Substitutions in a minibinder against a YbjN domain protein

The target was a YbjN domain-containing protein from Flavobacteriaceae, possibly a single domain of the full protein. The binder was a helical minibinder of 94 residues.

Target sequence: MNNKEIAAELSKLNNIRIVDDNPGYWVILLENFQLHIITDEKANRMRIICPIKDTSDLKKNQLKEAMQAHFHKALDTKYAIYDERIWSVYTHYLKELTAEMFLDAISQVFHGANNFGDSYSSSNLFFSAGDT

Starting binder sequence: SSIYMLLLMRAFARNPDATPEEAVAAANRYLWDNPGLAIEAAGAGSRAADLTPEEQAEYRERGRRVEAIRDRLEEEHPGLSDEELMRRVRREYN

This is the structural model for those sequences.
């Protein structure tokens, strides 16, 4: 994808509010979560980041649980600590990114943020036998 | 002014010949390298690609003020991170 294709895909979504609409920097609201979409076309990179909470608000086992979730539940996302905050994060090459992967990345980052402190899942679907 | 607007103004001041696309790319690279600023960057409502030449000139002039504040604060506080430095620039600029 490129910046024009990202802007076009975001404009088709009915379940989001676009707060900032700049080429290479978008901010969207999906329910109560603010997702930041940042690209670098020259470096061929795209990143979606979503703030969850201050690290001061973390309960004793939540970092261990988030680390354990990275193996089976986080899918293509990760939890990360930066600037005294925990984030849900997705990173991918921009040119090789498809529209389907981009929309799935938004869904994964949102679900990872929404499920922090509970299932720690980036999907409503957990891996089940014979599932597609 | 939000952090994103200050980054954009700074980009125009640092490269007076920048197109809107080049200034946006510079602001986005700074934010990519300093993602702690993302929350303070949000809600700008700016559309840099839609700036008129007159608006670009205004951003360049305001960007010179942003750079002057940043240079002074960096000299006074050489140990600050880039995120904290720009947070202080915003507080003083506003």
């Amino acid at each position: 994808m490129n910046n024009k294709e990202i802007a076009a895909e975001l404009s088709k979504l009915n379940n989001i509010r676009i707060v900032d609409d700049n080429p290479g920097y978008w901010v969207i609201l999906l329910e109560n979560f603010q997702l930041h979409i940042i690209t670098d076309e020259k470096a061929n990179r795209m990143r979606i980041i979503c703030p969850i909470k201050d690290t001061s608000d973390l309960k004793k086992n939540q970092l261990k649980e988030a680390m354990q979730a990275h193996f089976h539940k986080a899918l293509d996302t990760k939890y990360a600590i930066y600037d005294e905050r925990i984030w849900s994060v997705y990173t991918h090459y921009l040119k090789e990114l498809t529209a389907e992967m981009f929309l799935d990345a938004i869904s994964q980052v949102f679900h990872g943020a929404n499920n922090f402190g509970d299932s720690y899942s980036s999907s409503n679907l957990f891996f089940s036998a014979g599932d597609t | 002014s939000s952090i994103y607007m200050l980054l954009l103004m700074r980009a125009f001041a640092r490269n007076p010949d920048a197109t809107p696309e080049e200034a946006v790319a510079a602001a986005n690279r700074y934010l990519w390298d300093n993602p702690g600023l993302a929350i303070e960057a949000a809600g700008a409502g700016s559309r840099a690609a839609d700036l008129t030449p007159e608006e670009q000139a205004e951003y360049r002039e305001r960007g010179r003020r942003v750079e002057a504040i940043r240079d002074r604060l960096e000299e006074e506080h050489p140990g600050l991170s880039d995120e904290e430095l720009m947070r202080r620039v915003r507080r003083e600029y506003n």

The site lay mostly on the target's strands. It offered aromatic side chains (Y25, H36, Y82, W87), aliphatic ones (V27, I38, I49) and charged ones (D20, D40, R45, R47, D83, R85). All effects on binding were estimated from modelled structures, and none has been checked by experiment. Each variant was made from the best design so far, called the parent, and judged against it.

The first variant combined R29Y, I39V and E83R. In the parent, binder R29 formed a salt bridge with target D40, I39 rested against target P51, R85 and W87, and E83 lay against target Y82 and hydrogen-bonded to it. In predicted binding, the variant fell far short of the parent. It could not be placed reliably on the target. Losing a charge pair, trimming a packed side chain and reversing a charge could each have hurt, and their effects could not be separated.

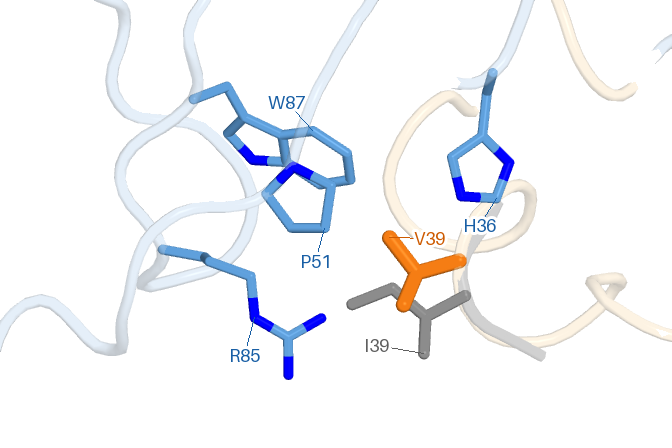
Binder I39V is shown with the old side chain in gray, the new one in orange, and target H36, P51, R85 and W87 in blue. The close-ups each come from a single predicted structure, whose polar contacts are dashed; the text goes by what most predictions agree on, which may be fewer bonds.

P35F replaced a proline in the binder's third helix that sat against target Y82. Predicted binding worsened sharply. No dependable bound arrangement emerged, so the cause was uncertain, but a phenyl ring may have been too large here, or the helix may have relied on proline's restricted backbone.

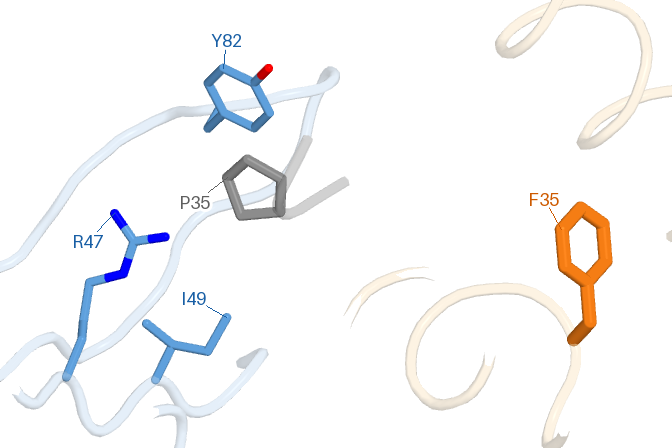
The P35F variant is laid onto the parent's pose beside target R47, I49 and Y82.

Y4F removed the hydroxyl from a tyrosine in the binder's first helix that contacted target N22 and Y25. Under this substitution, the computed affinity dropped steeply, and the binder's position became uncertain. The parent's contacts did not explain so large an effect, since they included no hydrogen bond from that hydroxyl to the target.

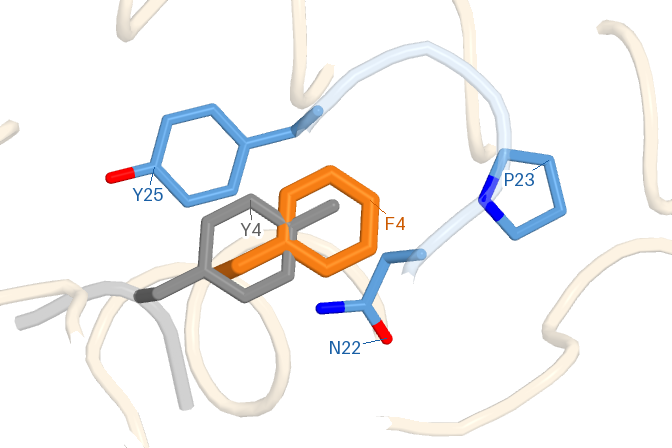
Binder Y4F is shown with target N22, P23 and Y25.

W32Y changed a tryptophan in the binder's second helix that lay across target I38, R45, M46 and R47, with a backbone hydrogen bond to the last of these. The prediction was a large regression from the parent. Tyrosine nevertheless kept the same partners and the hydrogen bond. Its smaller ring perhaps covered this surface less completely than the indole had.

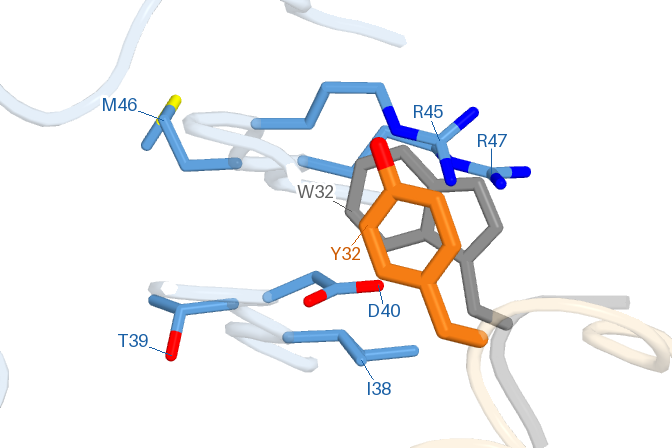
Binder W32Y is shown with target I38, D40, R45, M46 and R47.

A44T fell in the loop after the binder's third helix, where alanine made a backbone hydrogen bond to target D20. If tested, this variant would be expected to come out about level with the parent. Threonine kept the bond, probably because a main-chain interaction asked little of the side chain. The substitution was not carried forward.

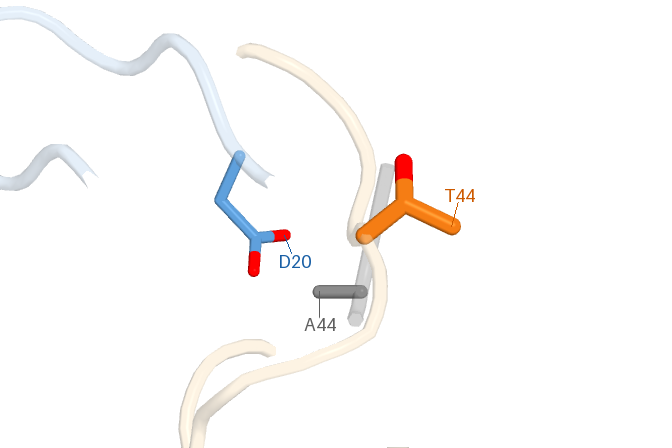
Binder A44T is shown beside target D20.

L8V shortened a residue in the binder's first helix that had no persistent contact with the target. The variant outperformed the parent in predicted binding. Valine had no persistent contact either, so any benefit was presumably indirect, perhaps through the way the binder's helices settled together. This variant became the parent.

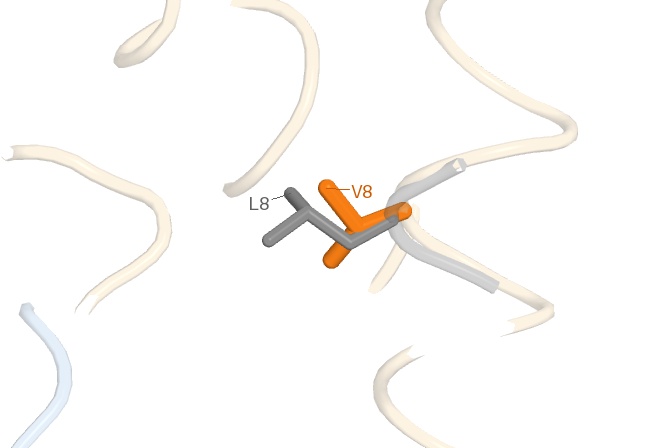
Binder L8V is shown, with no target residue near enough to be drawn.

A38G removed a methyl group from the binder's third helix. In the new parent, this alanine touched target H36 and W87 and made a backbone hydrogen bond to target Y25. Modelled binding became much worse. Glycine kept the hydrogen bond but lost the packing, and binder L31, A41 and A42 lost their contacts with target I38, Y25 and V27, respectively. An empty space and a more flexible helix could both have loosened this region.

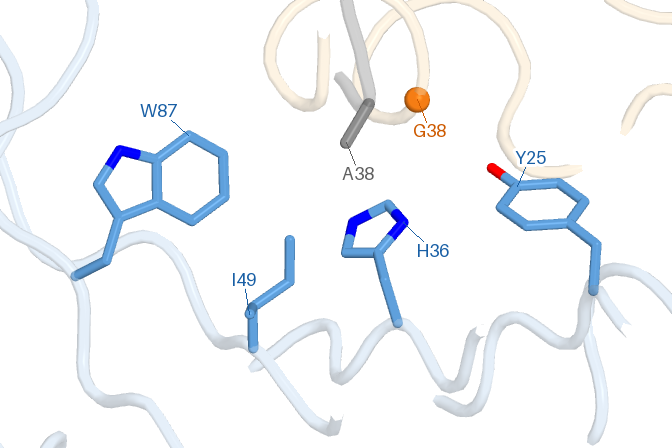
Binder A38G is shown with target Y25, H36, I49 and W87.

A38V put a larger, branched side chain in place of the same alanine, next to target H36 and W87. With this change, the predicted affinity rose. Valine retained both partners and also reached target I49, although the backbone bond to target Y25 and the contact between binder L31 and target I38 disappeared. Together with the glycine result, this suggested that filling the largely nonpolar space mattered more than keeping that hydrogen bond. A38V joined L8V in the parent.

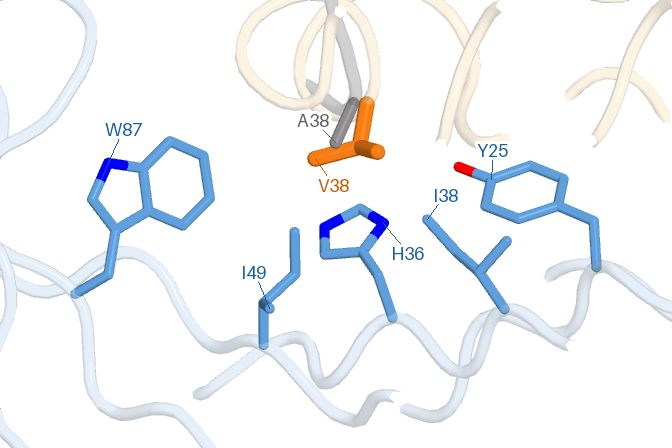
Binder A38V is shown with target Y25, H36, I38, I49 and W87.

R70E reversed a charge in the binder's fourth helix, at a position with no lasting target contact. In predicted binding, it amounted to essentially no change from the parent. Glutamate also stayed out of the interface, which probably explained the tolerance, and the parent was kept.

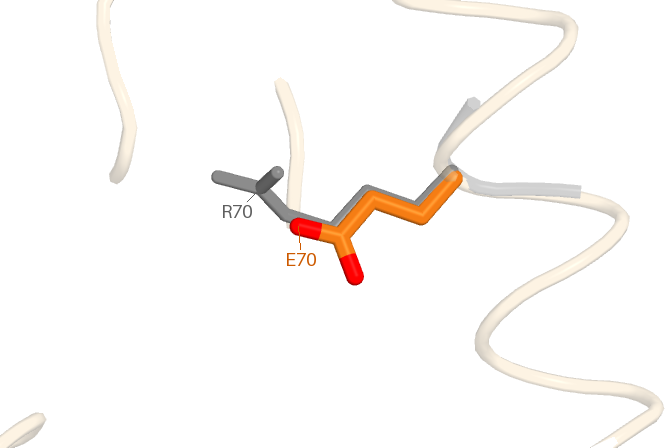
Binder R70E is shown, with no target residue within drawing range.

D33R, S46R and E83W came together. Binder D33 only grazed target Y82, as did S46 with target N22, while binder E83 had its hydrogen bond and packing with target Y82. In a binding test, the variant would be expected to finish behind the parent. Both arginines remained marginal contacts, and the tryptophan lay against target D83 instead of Y82. In the binder's loop, R47 gained a contact with target P23 and A48 a backbone hydrogen bond to target N22, while G45 lost one to target D20. The lost interactions may have outweighed the new ones, but no single substitution could be blamed.

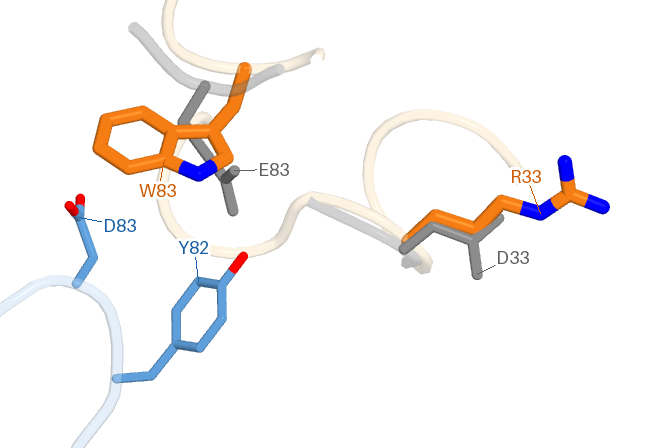
Binder E83W and D33R are shown with target Y82 and D83.

P35W placed an indole where the binder's proline met target Y82. The variant's modelled binding underperformed the parent's by a wide margin. Tryptophan reached target I49, Y82 and W87, but binder I39 lost its packing with target R85, and binder E83 its packing with target Y82. As with phenylalanine, a large ring seemed a poor substitute for a compact, rigid residue, and here its added contacts apparently came at its neighbours' expense.

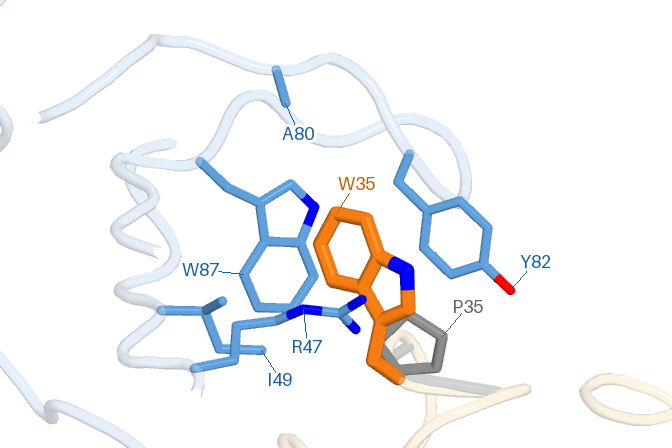
Binder P35W is shown with target R47, I49, A80, Y82 and W87.

G43K added a side chain to a binder loop glycine whose backbone hydrogen-bonded to target D20. Computed binding deteriorated greatly. Lysine lost the bond and found no stable contact, despite carrying the opposite charge to the aspartate. The loop may have needed a backbone conformation that glycine adopts more easily than other residues.

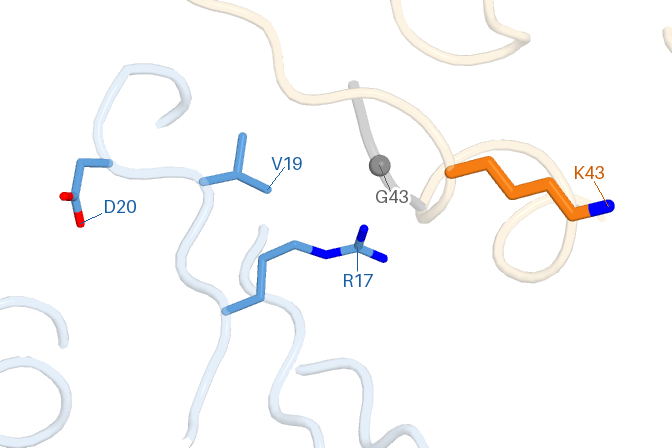
Binder G43K is shown with target R17, V19 and D20.

L31Q exchanged a leucine in the binder's second helix, which leaned on target Y25, for a polar residue of similar size. Under L31Q, the expected affinity fell a long way. The modelling did not settle on a complex. An amide was plausibly a poorer partner for the tyrosine ring, since burying it without hydrogen bonds is costly.

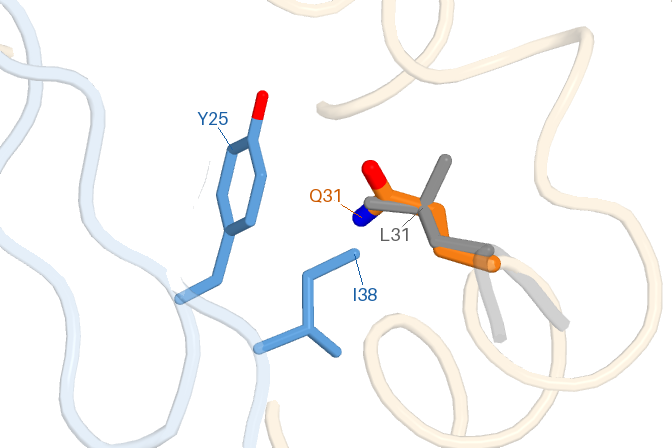
Binder L31Q is shown with target Y25 and I38.

Another variant carried Y4H, V38A and A49L. Binder Y4 had contacted target N22 and Y25, V38 target H36, I49 and W87, and A49 target P23. The result was a major step back in predicted binding. Histidine and leucine kept their predecessors' partners, but the alanine touched only target Y25. Binder A41, A42 and G43 lost their links to target Y25, V27 and D20, while binder P35 gained a contact with target I49 and I39 a backbone hydrogen bond to target Q34. Giving up the valine probably contributed, given the earlier results at that position, though the other substitutions may have too.

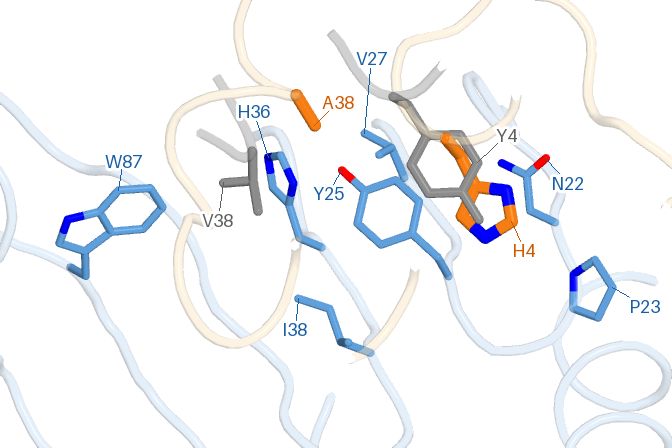
Binder V38A and Y4H are shown with target N22, Y25, V27, H36 and W87.

W32F, P35F and A41D were made together. Binder W32 had covered target I38 and R45 through R47, P35 had met target Y82, and A41 had met target Y25. If measured, binding would be expected to trail far behind the parent's. There was no trustworthy complex to inspect. P35F alone had been very damaging in an earlier parent and might have sufficed, so the cost of the smaller ring at 32 or the charge at 41 remained unknown.

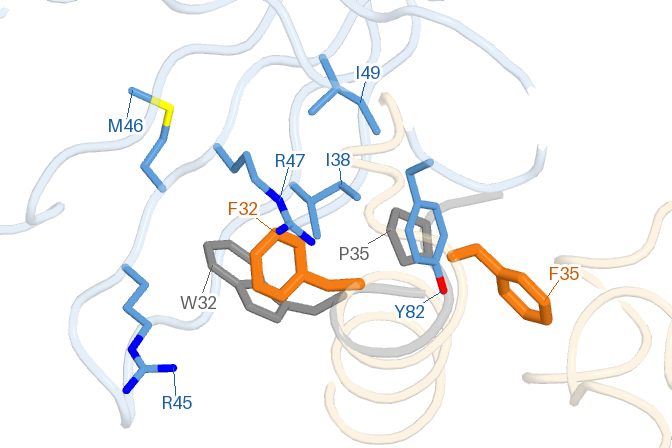
Binder W32F and P35F are laid onto the parent's pose beside target I38, R45, M46, R47, I49 and Y82.

G36N, A42H and R87H altered a binder glycine that brushed target Y82, D83 and W87, an alanine against target V27, and an arginine that paired with target D83 while lying near the like charge of target R85. The variant greatly underperformed the parent in computed binding. Its placement on the target was unresolved. Crowding at the two small positions and loss of the salt bridge were both possible causes.

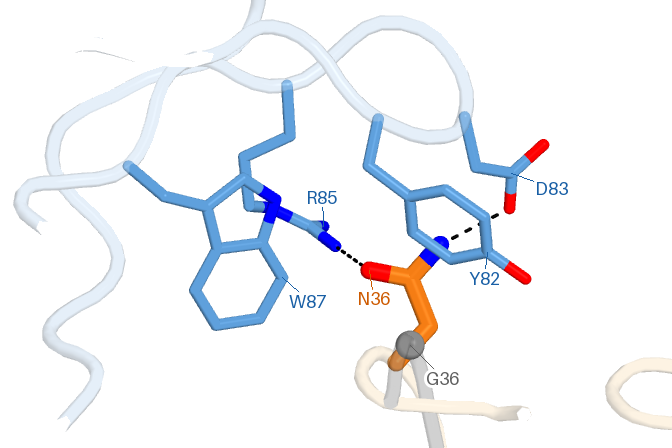
Binder G36N is shown with target Y82, D83, R85 and W87.

R29H, I39V and R87L changed the binder arginines that bridged to target D40 and D83, along with the isoleucine against target P51, R85 and W87. Predicted binding weakened severely. Histidine made a hydrogen bond to target D40 in place of the salt bridge, valine kept only target W87, and leucine had no regular partner. Binder V38 picked up target Y25. Weaker charge pairing and thinner packing were likely explanations, in unknown proportions.

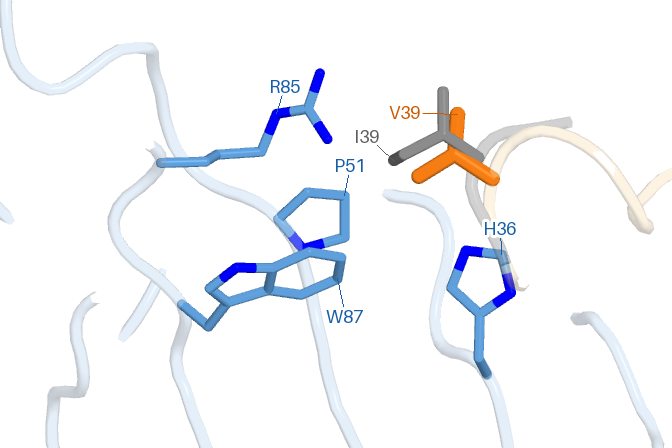
Binder I39V is shown with target H36, P51, R85 and W87.

I3T, M5V and R47L combined two changes in the binder's first helix, at positions without sustained target contact, with one in its loop. Binder R47 had formed a salt bridge with target D21 in the starting design, but in this parent it only skimmed target N22. Under these substitutions, the predicted affinity moved upward. Binder T3 and V5 still had no sustained contact, while L47 and G45 gained backbone hydrogen bonds to target N22, and S46 bonded to the backbone of target D21. The loop may have seated itself better along the target strand, although no variant isolated the substitution responsible. All three were kept.

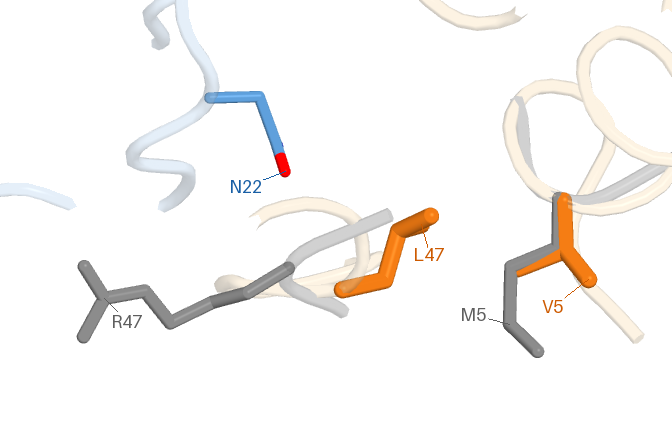
Binder R47L and M5V are shown with target N22.

That variant was the best design overall. It carried I3T, M5V, L8V, A38V and R47L, had a confidently modelled interface, and was predicted to bind far better than the starting design.

Final binder sequence: SSTYVLLVMRAFARNPDATPEEAVAAANRYLWDNPGLVIEAAGAGSLAADLTPEEQAEYRERGRRVEAIRDRLEEEHPGLSDEELMRRVRREYN

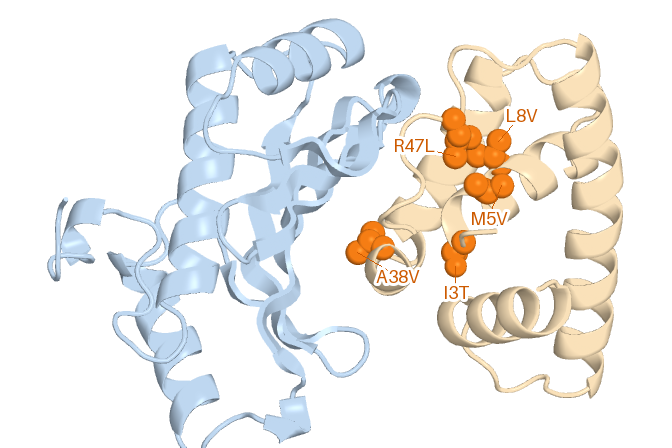
The whole final complex is shown with the target in pale blue, the binder in pale orange, and the side chains that differ from the start as orange spheres.

The predictions favored a binder whose second and third helices fitted closely against the target's aromatic and aliphatic surface. They preferred tryptophan at binder position 32, over target I38 and R45 through R47, leucine at 31 against target Y25, and compact proline at 35 against target Y82. At 38, valine did better than alanine, and alanine better than glycine, among target H36, I49 and W87. In the first helix, tyrosine was preferred to phenylalanine at 4, and valine to leucine at 8, outside the interface. Binder I39, the salt bridges from R29 and R87, and the hydrogen bond from E83 also seemed worth keeping, though they were changed only in combinations.

Along target D20 to N22, the predictions favored a binder loop held largely by backbone hydrogen bonds, with glycine at 43 and either alanine or threonine at 44. They argued against large rings at 35, a smaller ring at 32, glycine at 38, a polar amide at 31 and lysine at 43. Added bulk was favored where it appeared to fill an available space, as valine did at 38, but reaching more target residues was not enough in itself.